Nanobody design against ribosomal protein L31e

The target is 50S ribosomal protein L31e from unclassified Candidatus Bathyarchaeota, or possibly one domain of it.

Target sequence: MSLVMVRIPKKIAKQWVLRHEKDGLDEYNISIFLKLQYELKNYELTPERLLLFTMHFQKRGGQPMRAKLWVRERKINDVVELILIRAHAEPL

Starting nanobody, numbered sequentially: QVQLVESGGGLVQVGGSLRLSCVVSGSSSDILLIGWYRQAPGKRREMVADILWDGSADYAGSVKGRFTISRDNAKKTSYLQMNNVKPEDTGVYYCRLFDYDVYWGQGTQVTVSS

Computed backbone of the complex, before any changes:
Amino acid sequence: MSLVMVRIPKKIAKQWVLRHEKDGLDEYNISIFLKLQYELKNYELTPERLLLFTMHFQKRGGQPMRAKLWVRERKINDVVELILIRAHAEPL
Amino acid sequence: QVQLVESGGGLVQVGGSLRLSCVVSGSSSDILLIGWYRQAPGKRREMVADILWDGSADYAGSVKGRFTISRDNAKKTSYLQMNNVKPEDTGVYYCRLFDYDVYWGQGTQVTVSS
């Protein structure tokens, strides 16, 4: 079984993750979500050969939201690295 | 405003070589992933290669071993070295940035002749 690691680049952390931290989306929760969904194969493969994950959450105030997370998979030896390249949140 | 300019396309003989360039201007932040795509007449646009900011590259099986993607982060430029070209490599080649918004270049035509 390969070790699965999540990498969230500083650009994404500062520009997107921090904005949603008050809504319960932090690096830890996103990392746990991505690891779990990857193991369960709950993602789409895009034409760009990126993995697309969908996470549901609520904004402060109760607005239901959907986060789309585009991930580049990188396999090095027995390690799978999931690199968050793009994130976008939208109302349901 | 981000702009992408592809260049280096043209006519190349089967088995020959060609080098494409993609210059990014107007970007205010680091570019995480640059991709090259191509579209032949009557076909869907397909991924050719992409490259992360740290130089880690991925390739479509049809070009692996023949094409090499690279980037110069200081110049915000990506290169696609096309070697041993085949007729099926004919098409319009586009570069693409991945960030909050998806950006495409205008494309550069590559025509492989026998």

Every structure and every effect on binding described here is a computed prediction rather than a measurement.

1. Problem: What verdict would you give p.Ser56Asp, p.Phe98Trp and p.Tyr100Asp together for predicted binding? Solution: Favourable; predicted binding goes up. In CDR2, Ser56 hydrogen-bonds to target Arg74, whereas Asp56 rests against that arginine and forms a salt bridge and a backbone hydrogen bond with Arg72. In CDR3, Trp98 keeps the phenylalanine's contacts with target Glu48, Leu50 and Ile85 and extends to Trp70 and Arg86. Asp100 gives up the tyrosine's packing and hydrogen bonds around target Gln15, Trp16 and Arg86, and binder Leu32 loses touch with Lys11 and Ile85. Charge pairing and a broader ring plausibly outweigh these losses, though no substitution can be credited individually. All three enter the current lead.

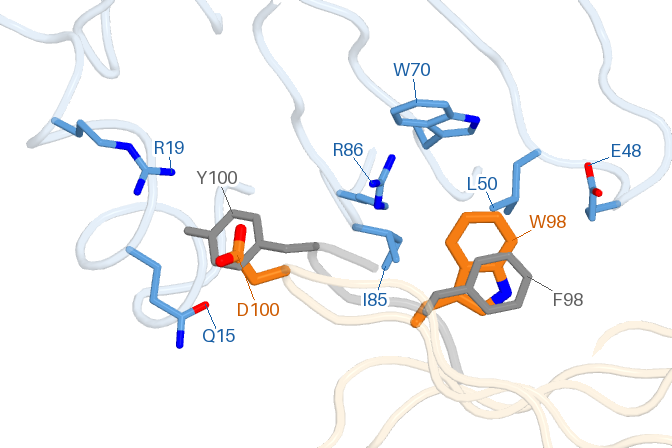
Substitutions p.Phe98Trp and p.Tyr100Asp, with old side chains gray, new ones orange, and target residues including Gln15, Leu50, Trp70, Ile85 and Arg86 blue. Each close-up shows one of several predicted models, with close polar atoms joined by dashes; only those that persist from model to model count as bonds in the text.

2. Problem: Suppose p.Leu32Arg were present. Would the nanobody be predicted to become a poorer binder? Solution: Yes, a much poorer one. Leu32 in CDR1 lies against target Pro9 and Ile12, and with arginine there the complex cannot be modelled reliably. A long cationic side chain probably suits neither this nonpolar patch nor the neighbouring target Lys11.

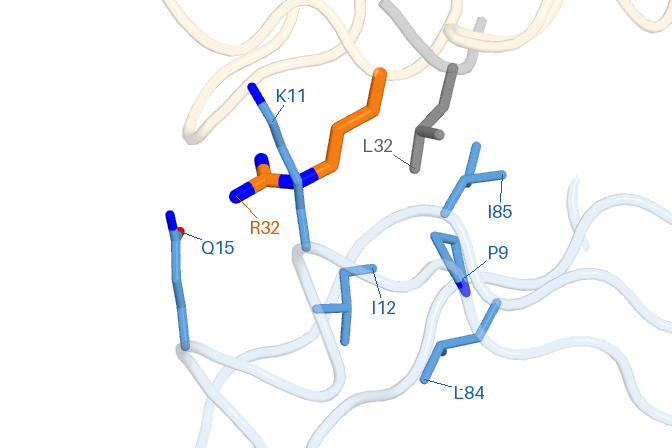
Substitution p.Leu32Arg near target Pro9, Lys11, Ile12 and Ile85.

3. Problem: Which direction does predicted affinity move with p.Ser28Val, p.Leu33Asn and p.Trp53Asp? Solution: Steeply downward, and the nanobody's placement becomes uncertain. In the current lead, Ser28 in CDR1 has no lasting contact, but nearby Leu33 packs against target Arg72 and Ile85, and Trp53 in CDR2 covers Arg7 and Ile83. Putting small polar groups in place of these two hydrophobic side chains is the likely cost, although the effects cannot be separated.

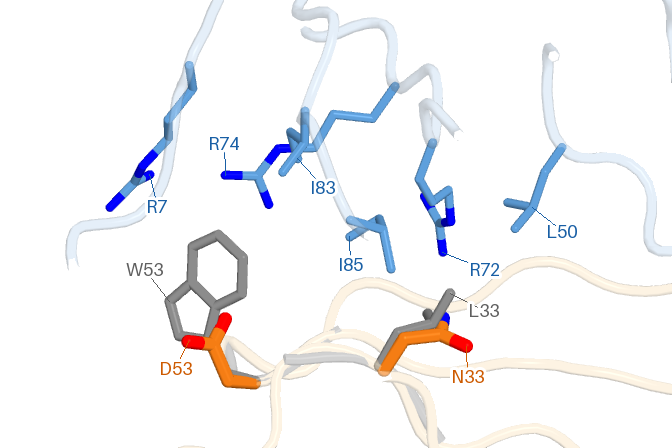
Substitutions p.Trp53Asp and p.Leu33Asn, superimposed on the earlier design's pose, near target Arg7, Arg72, Ile83 and Ile85.

4. Problem: How does the variant with p.Trp53Glu, p.Trp98Leu and p.Asp100Trp stack up against the current lead on predicted binding? Solution: Far behind it. Glu53 finds no steady partner, despite target Arg7 lying beside the tryptophan it replaces. Leu98 retains only target Glu48, letting go of Leu50, Trp70, Ile85 and Arg86. Trp100 merely grazes target Arg86, much as the aspartate does. Binder Leu32 regains target Ile85, but that apparently cannot make up for removing two well-packed aromatic rings.

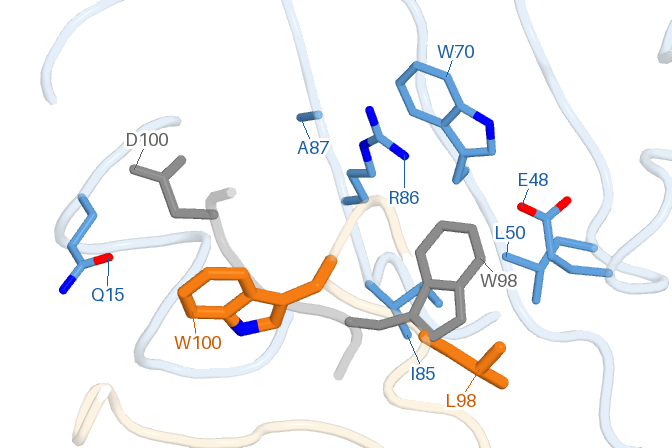
Substitutions p.Trp98Leu and p.Asp100Trp near target Glu48, Leu50, Trp70, Ile85 and Arg86.

5. Problem: Do p.Asp50Glu, p.Asp56Thr and p.Tyr59Phe, all in CDR2, leave predicted affinity intact? Solution: No, it drops sharply, and no dependable binding arrangement emerges. In the current lead, Asp50 and Asp56 both form salt bridges with target Arg72, while Tyr59 only brushes Arg49. Threonine removes one negative charge and glutamate holds the other on a longer arm, so disturbed pairing with Arg72 is a reasonable, unproven explanation.

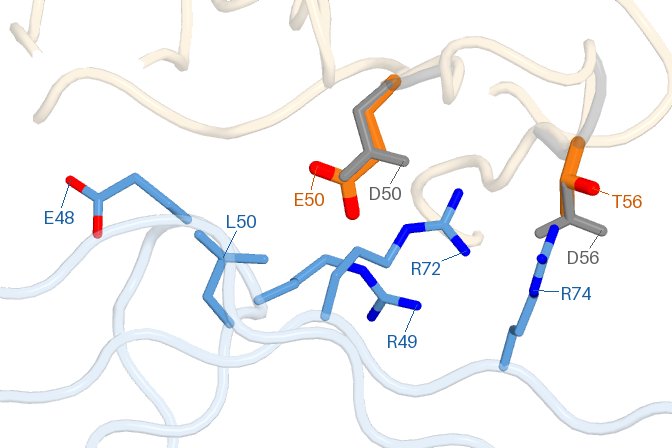
Substitutions p.Asp56Thr and p.Asp50Glu, overlaid on the earlier design's pose, near target Arg49, Arg72 and Arg74.

6. Problem: What verdict would you give p.Leu52Glu for predicted binding? Solution: Strongly unfavourable; predicted binding falls, with no trustworthy model of the complex. An acid might seem a natural partner for target Arg72 and Arg74, but Leu52 in CDR2 nestles against both of them and Ile83. Arginine offers a hydrocarbon stem as well as a charge, and this position seems to need nonpolar packing. Glutamate may also crowd the binder's own aspartates at 50, 54 and 56 with like charge.

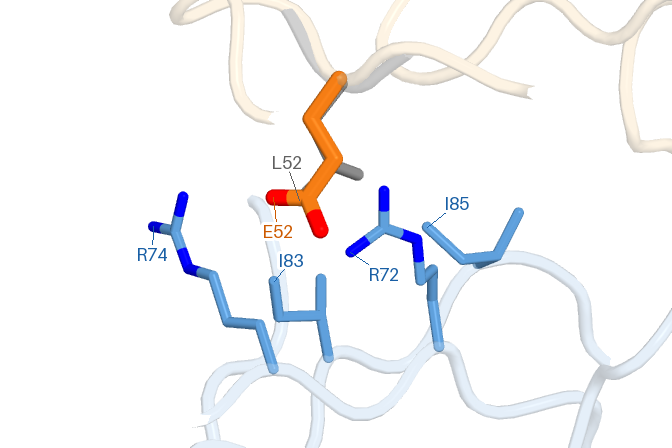
Substitution p.Leu52Glu, placed on the earlier design's pose, near target Arg72, Arg74 and Ile83.

7. Problem: Suppose p.Ser29Thr were present. Would the nanobody be predicted to become a poorer binder? Solution: No, a better one. Ser29 in CDR1 hydrogen-bonds to target Lys11, whereas Thr29 has no consistent contact, and binder Leu32 recovers its packing against target Ile85. The branched threonine may settle the loop differently, but the contacts do not fully explain the gain. Thr29 is carried into the current lead.

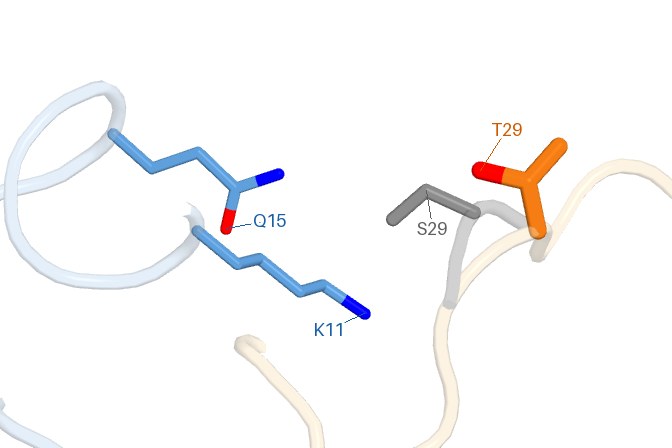
Substitution p.Ser29Thr near target Lys11 and Gln15.

8. Problem: Which direction does predicted affinity move with p.Ser28Asn, p.Leu52Pro and p.Val102Ile? Solution: Far downward, leaving the binding geometry unresolved. Ser28 and the CDR3 residue Val102 are peripheral, just skimming target Lys11 and Arg86 respectively. Leu52 is the likeliest source of the loss, since proline has less reach toward target Arg72, Arg74 and Ile83 and constrains the backbone. The other two substitutions may still contribute.

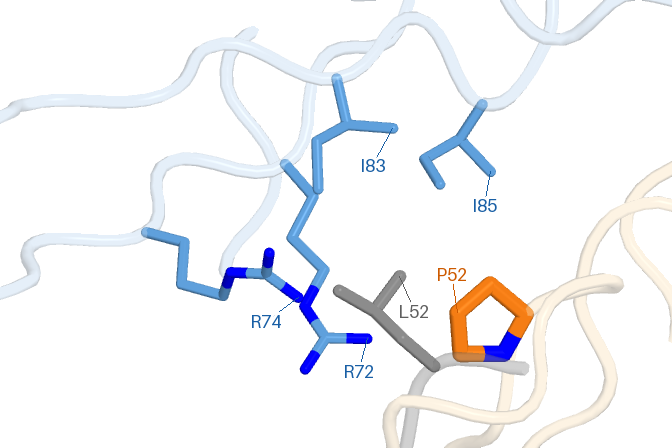
Substitution p.Leu52Pro near target Arg72, Arg74 and Ile83.

9. Problem: How does the p.Asp100Asn variant stack up against the current lead on predicted binding? Solution: Behind it. In the current lead, Asp100 makes a backbone hydrogen bond to target Arg86, and Asn100 keeps it, so the contacts do not account for the difference. Because the two side chains are close in shape, the negative charge may help near this arginine even without a salt bridge.

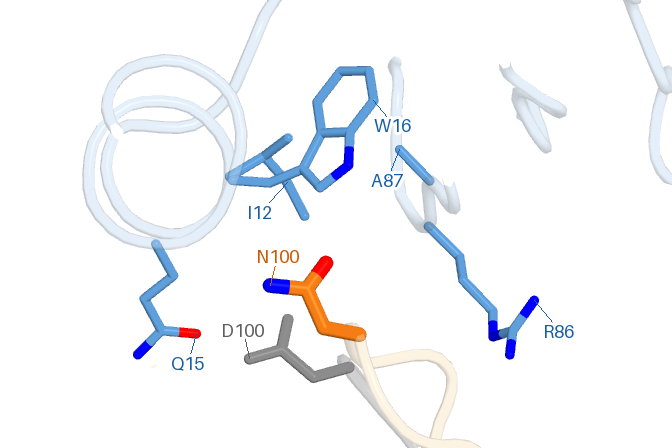
Substitution p.Asp100Asn near target Gln15, Trp16 and Arg86.

10. Problem: Do p.Leu52Arg, p.Asp54Gly and p.Tyr59Arg leave predicted affinity intact? Solution: No, it falls a long way, and the nanobody has no well-defined position. The variant replaces the leucine lying against target Arg72, Arg74 and Ile83, removes the acid that pairs with Arg74, and alters a residue whose backbone bonds to Arg49. Together these make CDR2 much more positive opposite an arginine-rich surface, so repulsion probably compounds the loss of packing.

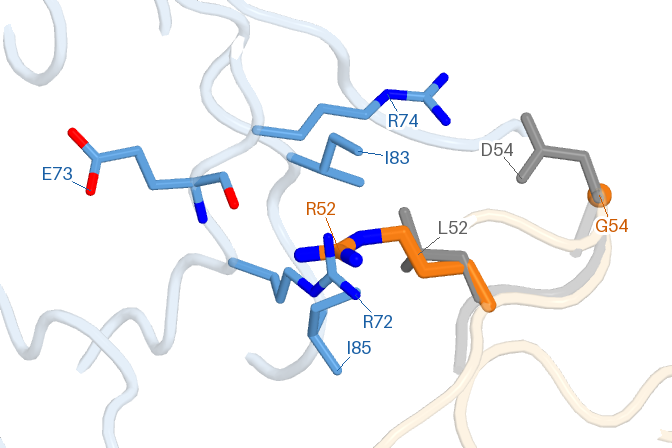
Substitutions p.Leu52Arg and p.Asp54Gly, superimposed on the earlier design's pose, near target Arg72, Arg74 and Ile83.

11. Problem: What verdict would you give p.Leu33Val, p.Leu52Asp and p.Asp100Ser for predicted binding? Solution: Very unfavourable; predicted binding goes down and the docking is unreliable. Valine shortens the side chain that reaches target Leu50, Arg72 and Ile85. Aspartate puts an acid in place of Leu52, as glutamate does in variant 6, and serine removes the charge near target Arg86, as asparagine does in variant 9. Each could plausibly contribute.

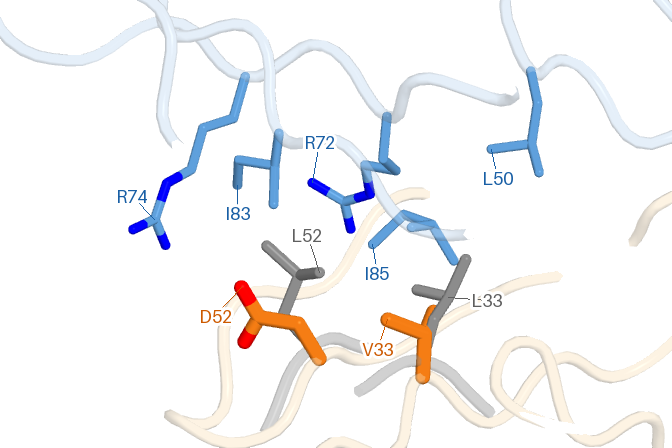
Substitutions p.Leu52Asp and p.Leu33Val, overlaid on the earlier design's pose, near target Leu50, Arg72, Ile83 and Ile85.

12. Problem: Suppose p.Leu33Asp were present. Would the nanobody be predicted to become a poorer binder? Solution: Yes, far poorer, with no credible bound arrangement. Leu33 fits against Leu50, Arg72 and Ile85 on the target's strands. Aspartate could in principle pair with the arginine, but it would sacrifice hydrophobic contact and bring a charge against two nonpolar residues. Along with the asparagine and valine variants, this suggests that both leucine's reach and its nonpolar character matter.

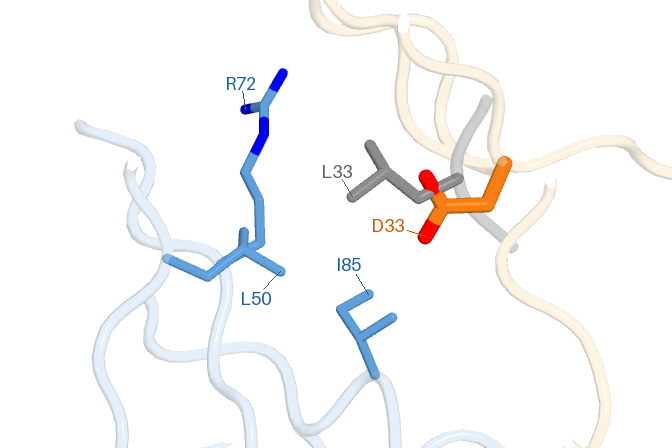
Substitution p.Leu33Asp, placed on the earlier design's pose, near target Leu50, Arg72 and Ile85.

13. Problem: Which direction does predicted affinity move with p.Asp50Tyr? Solution: Markedly downward. Tyr50 packs against target Glu48 and Arg72 and hydrogen-bonds to the latter, but the aspartate's salt bridge is gone. Elsewhere, binder Tyr37 gains a hydrogen bond to target Glu48, and binder Asp58 a salt bridge to Arg49. Meanwhile binder Leu33, Met47 and Leu52 lose their packing against target Leu50, Arg49 and Arg74 respectively. The bulky ring appears to shift the interface, and the new contacts do not compensate.

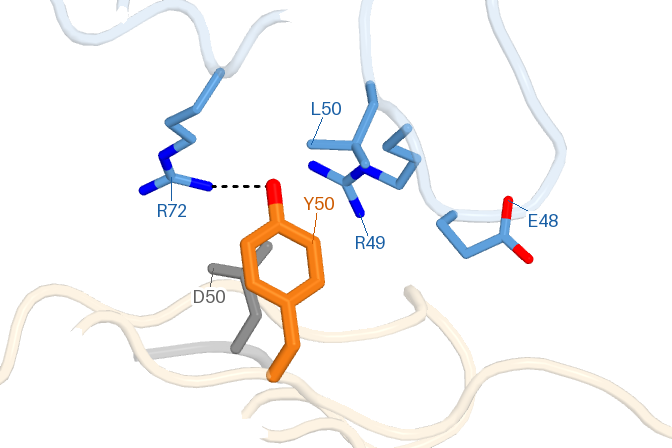
Substitution p.Asp50Tyr near target Glu48, Arg49, Leu50 and Arg72.

14. Problem: How does the variant with p.Leu32Met, p.Asp50Glu and p.Val102Ile stack up against the current lead on predicted binding? Solution: A long way behind, and its placement is doubtful. All three substitutions are conservative, yet methionine reshapes the side chain touching target Pro9, Ile12 and Ile85, and glutamate lengthens the acid paired with Arg72. Val102 hardly meets the target. Glu50 also appears in variant 5, which hints that length matters there, but it is never tested alone.

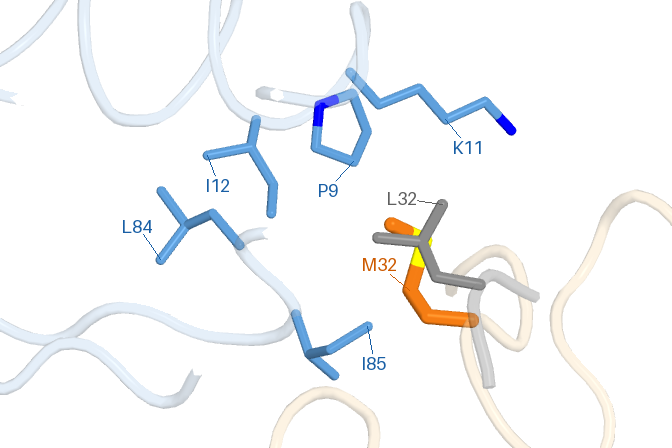
Substitution p.Leu32Met near target Pro9, Ile12 and Ile85.

15. Problem: Does p.Arg96His leave predicted affinity intact? Solution: No, it drops. Arg96 at the base of CDR3 forms a salt bridge with Glu48 in a target loop, while His96 makes no stable contact. Histidine is shorter and mostly uncharged at neutral pH, so it presumably lacks both the reach and the charge for this pairing.

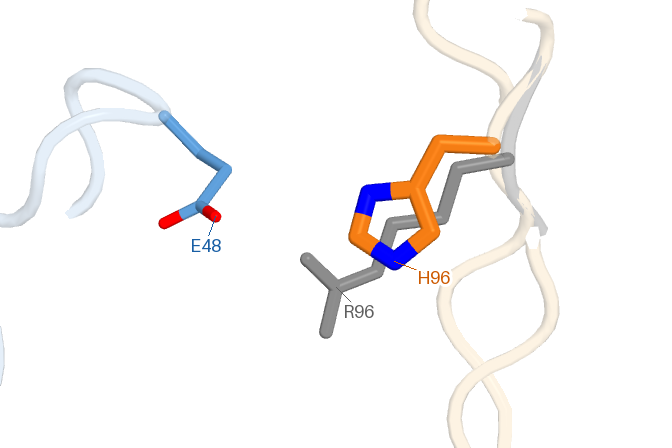
Substitution p.Arg96His near target Glu48.

16. Problem: What verdict would you give p.Asp30Asn, p.Leu32Ser and p.Tyr59Trp for predicted binding? Solution: Heavily unfavourable; predicted binding declines and the model settles on no convincing complex. Asp30 in CDR1 and Tyr59 bond through their backbones to target Lys11 and Arg49, which other side chains could in principle allow. Serine, however, is too small and polar to cover target Pro9, Ile12 and Ile85 as Leu32 does. It is the main suspect, though lost charge at 30 or added bulk at 59 could also matter.

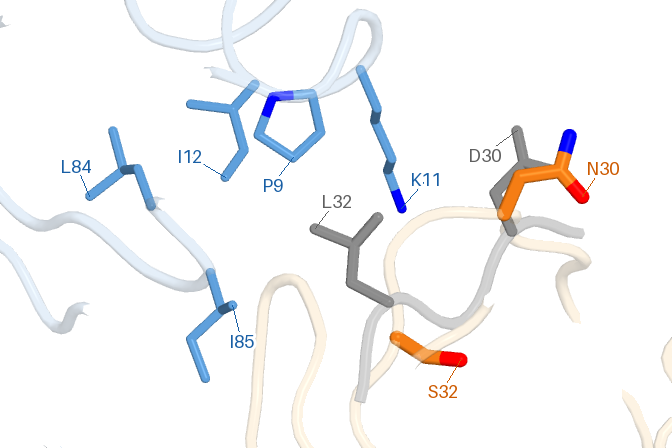
Substitutions p.Leu32Ser and p.Asp30Asn near target Pro9, Lys11, Ile12 and Ile85.

17. Problem: Suppose p.Asp50Gly were present. Would the nanobody be predicted to become a poorer binder? Solution: Yes, considerably poorer, with no secure placement on the target. Glycine removes the salt bridge to target Arg72 and may loosen the binder's backbone. Since tyrosine alone also fares badly, as do both combinations containing glutamate, the position seems to call specifically for a short acid.

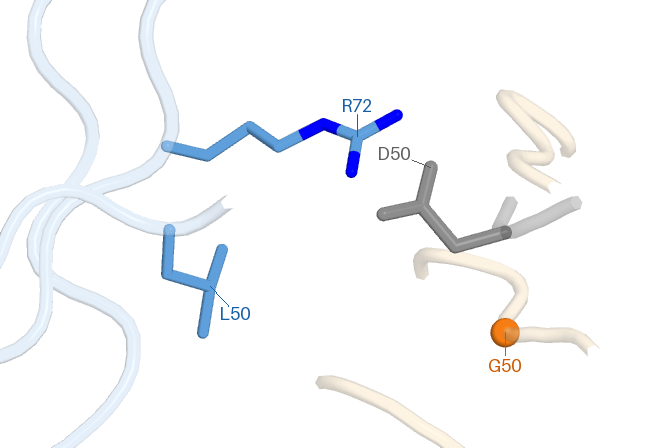
Substitution p.Asp50Gly near target Leu50 and Arg72.

The best design overall is variant 7, which carries p.Ser29Thr, p.Ser56Asp, p.Phe98Trp and p.Tyr100Asp. It is predicted to bind far better than the starting nanobody, with moderate confidence in the modelled interface.

Final sequence: QVQLVESGGGLVQVGGSLRLSCVVSGSSTDILLIGWYRQAPGKRREMVADILWDGDADYAGSVKGRFTISRDNAKKTSYLQMNNVKPEDTGVYYCRLWDDDVYWGQGTQVTVSS

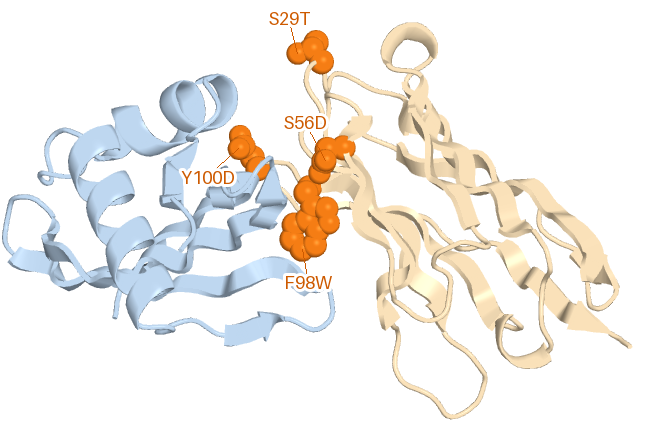
The whole final complex, with the target pale blue, the binder pale orange, and side chains that differ from the start as orange spheres.

Against this target, the predictions favour hydrophobic packing bordered by well-placed charges. Binder Leu32 covers target Pro9, Ile12 and Ile85, while Leu33 and Leu52 lie across the strands bearing Leu50, Arg72, Arg74, Ile83 and Ile85. Large aromatics appear to suit binder position 53, over target Arg7 and Ile83, and position 98, over Glu48, Leu50, Trp70 and Ile85, although both are tested only in combinations.

Among the charges, the predictions favour binder Asp50 facing target Arg72, Asp100 near Arg86, and Arg96 reaching Glu48. The final model also pairs binder Asp54 with target Arg74, Asp56 with Arg72, and Asp99 with Lys11. Threonine is preferred to serine at binder position 29, for reasons that remain unclear.

The predictions argue against charged or smaller replacements for the three leucines, extra positive charge in CDR2, and trading the salt bridges at 50 or 96 for other contacts. A nearby target arginine is not reason enough to add an acid: where the binder already packs against it with leucine or tryptophan, the hydrophobic side chain is favoured.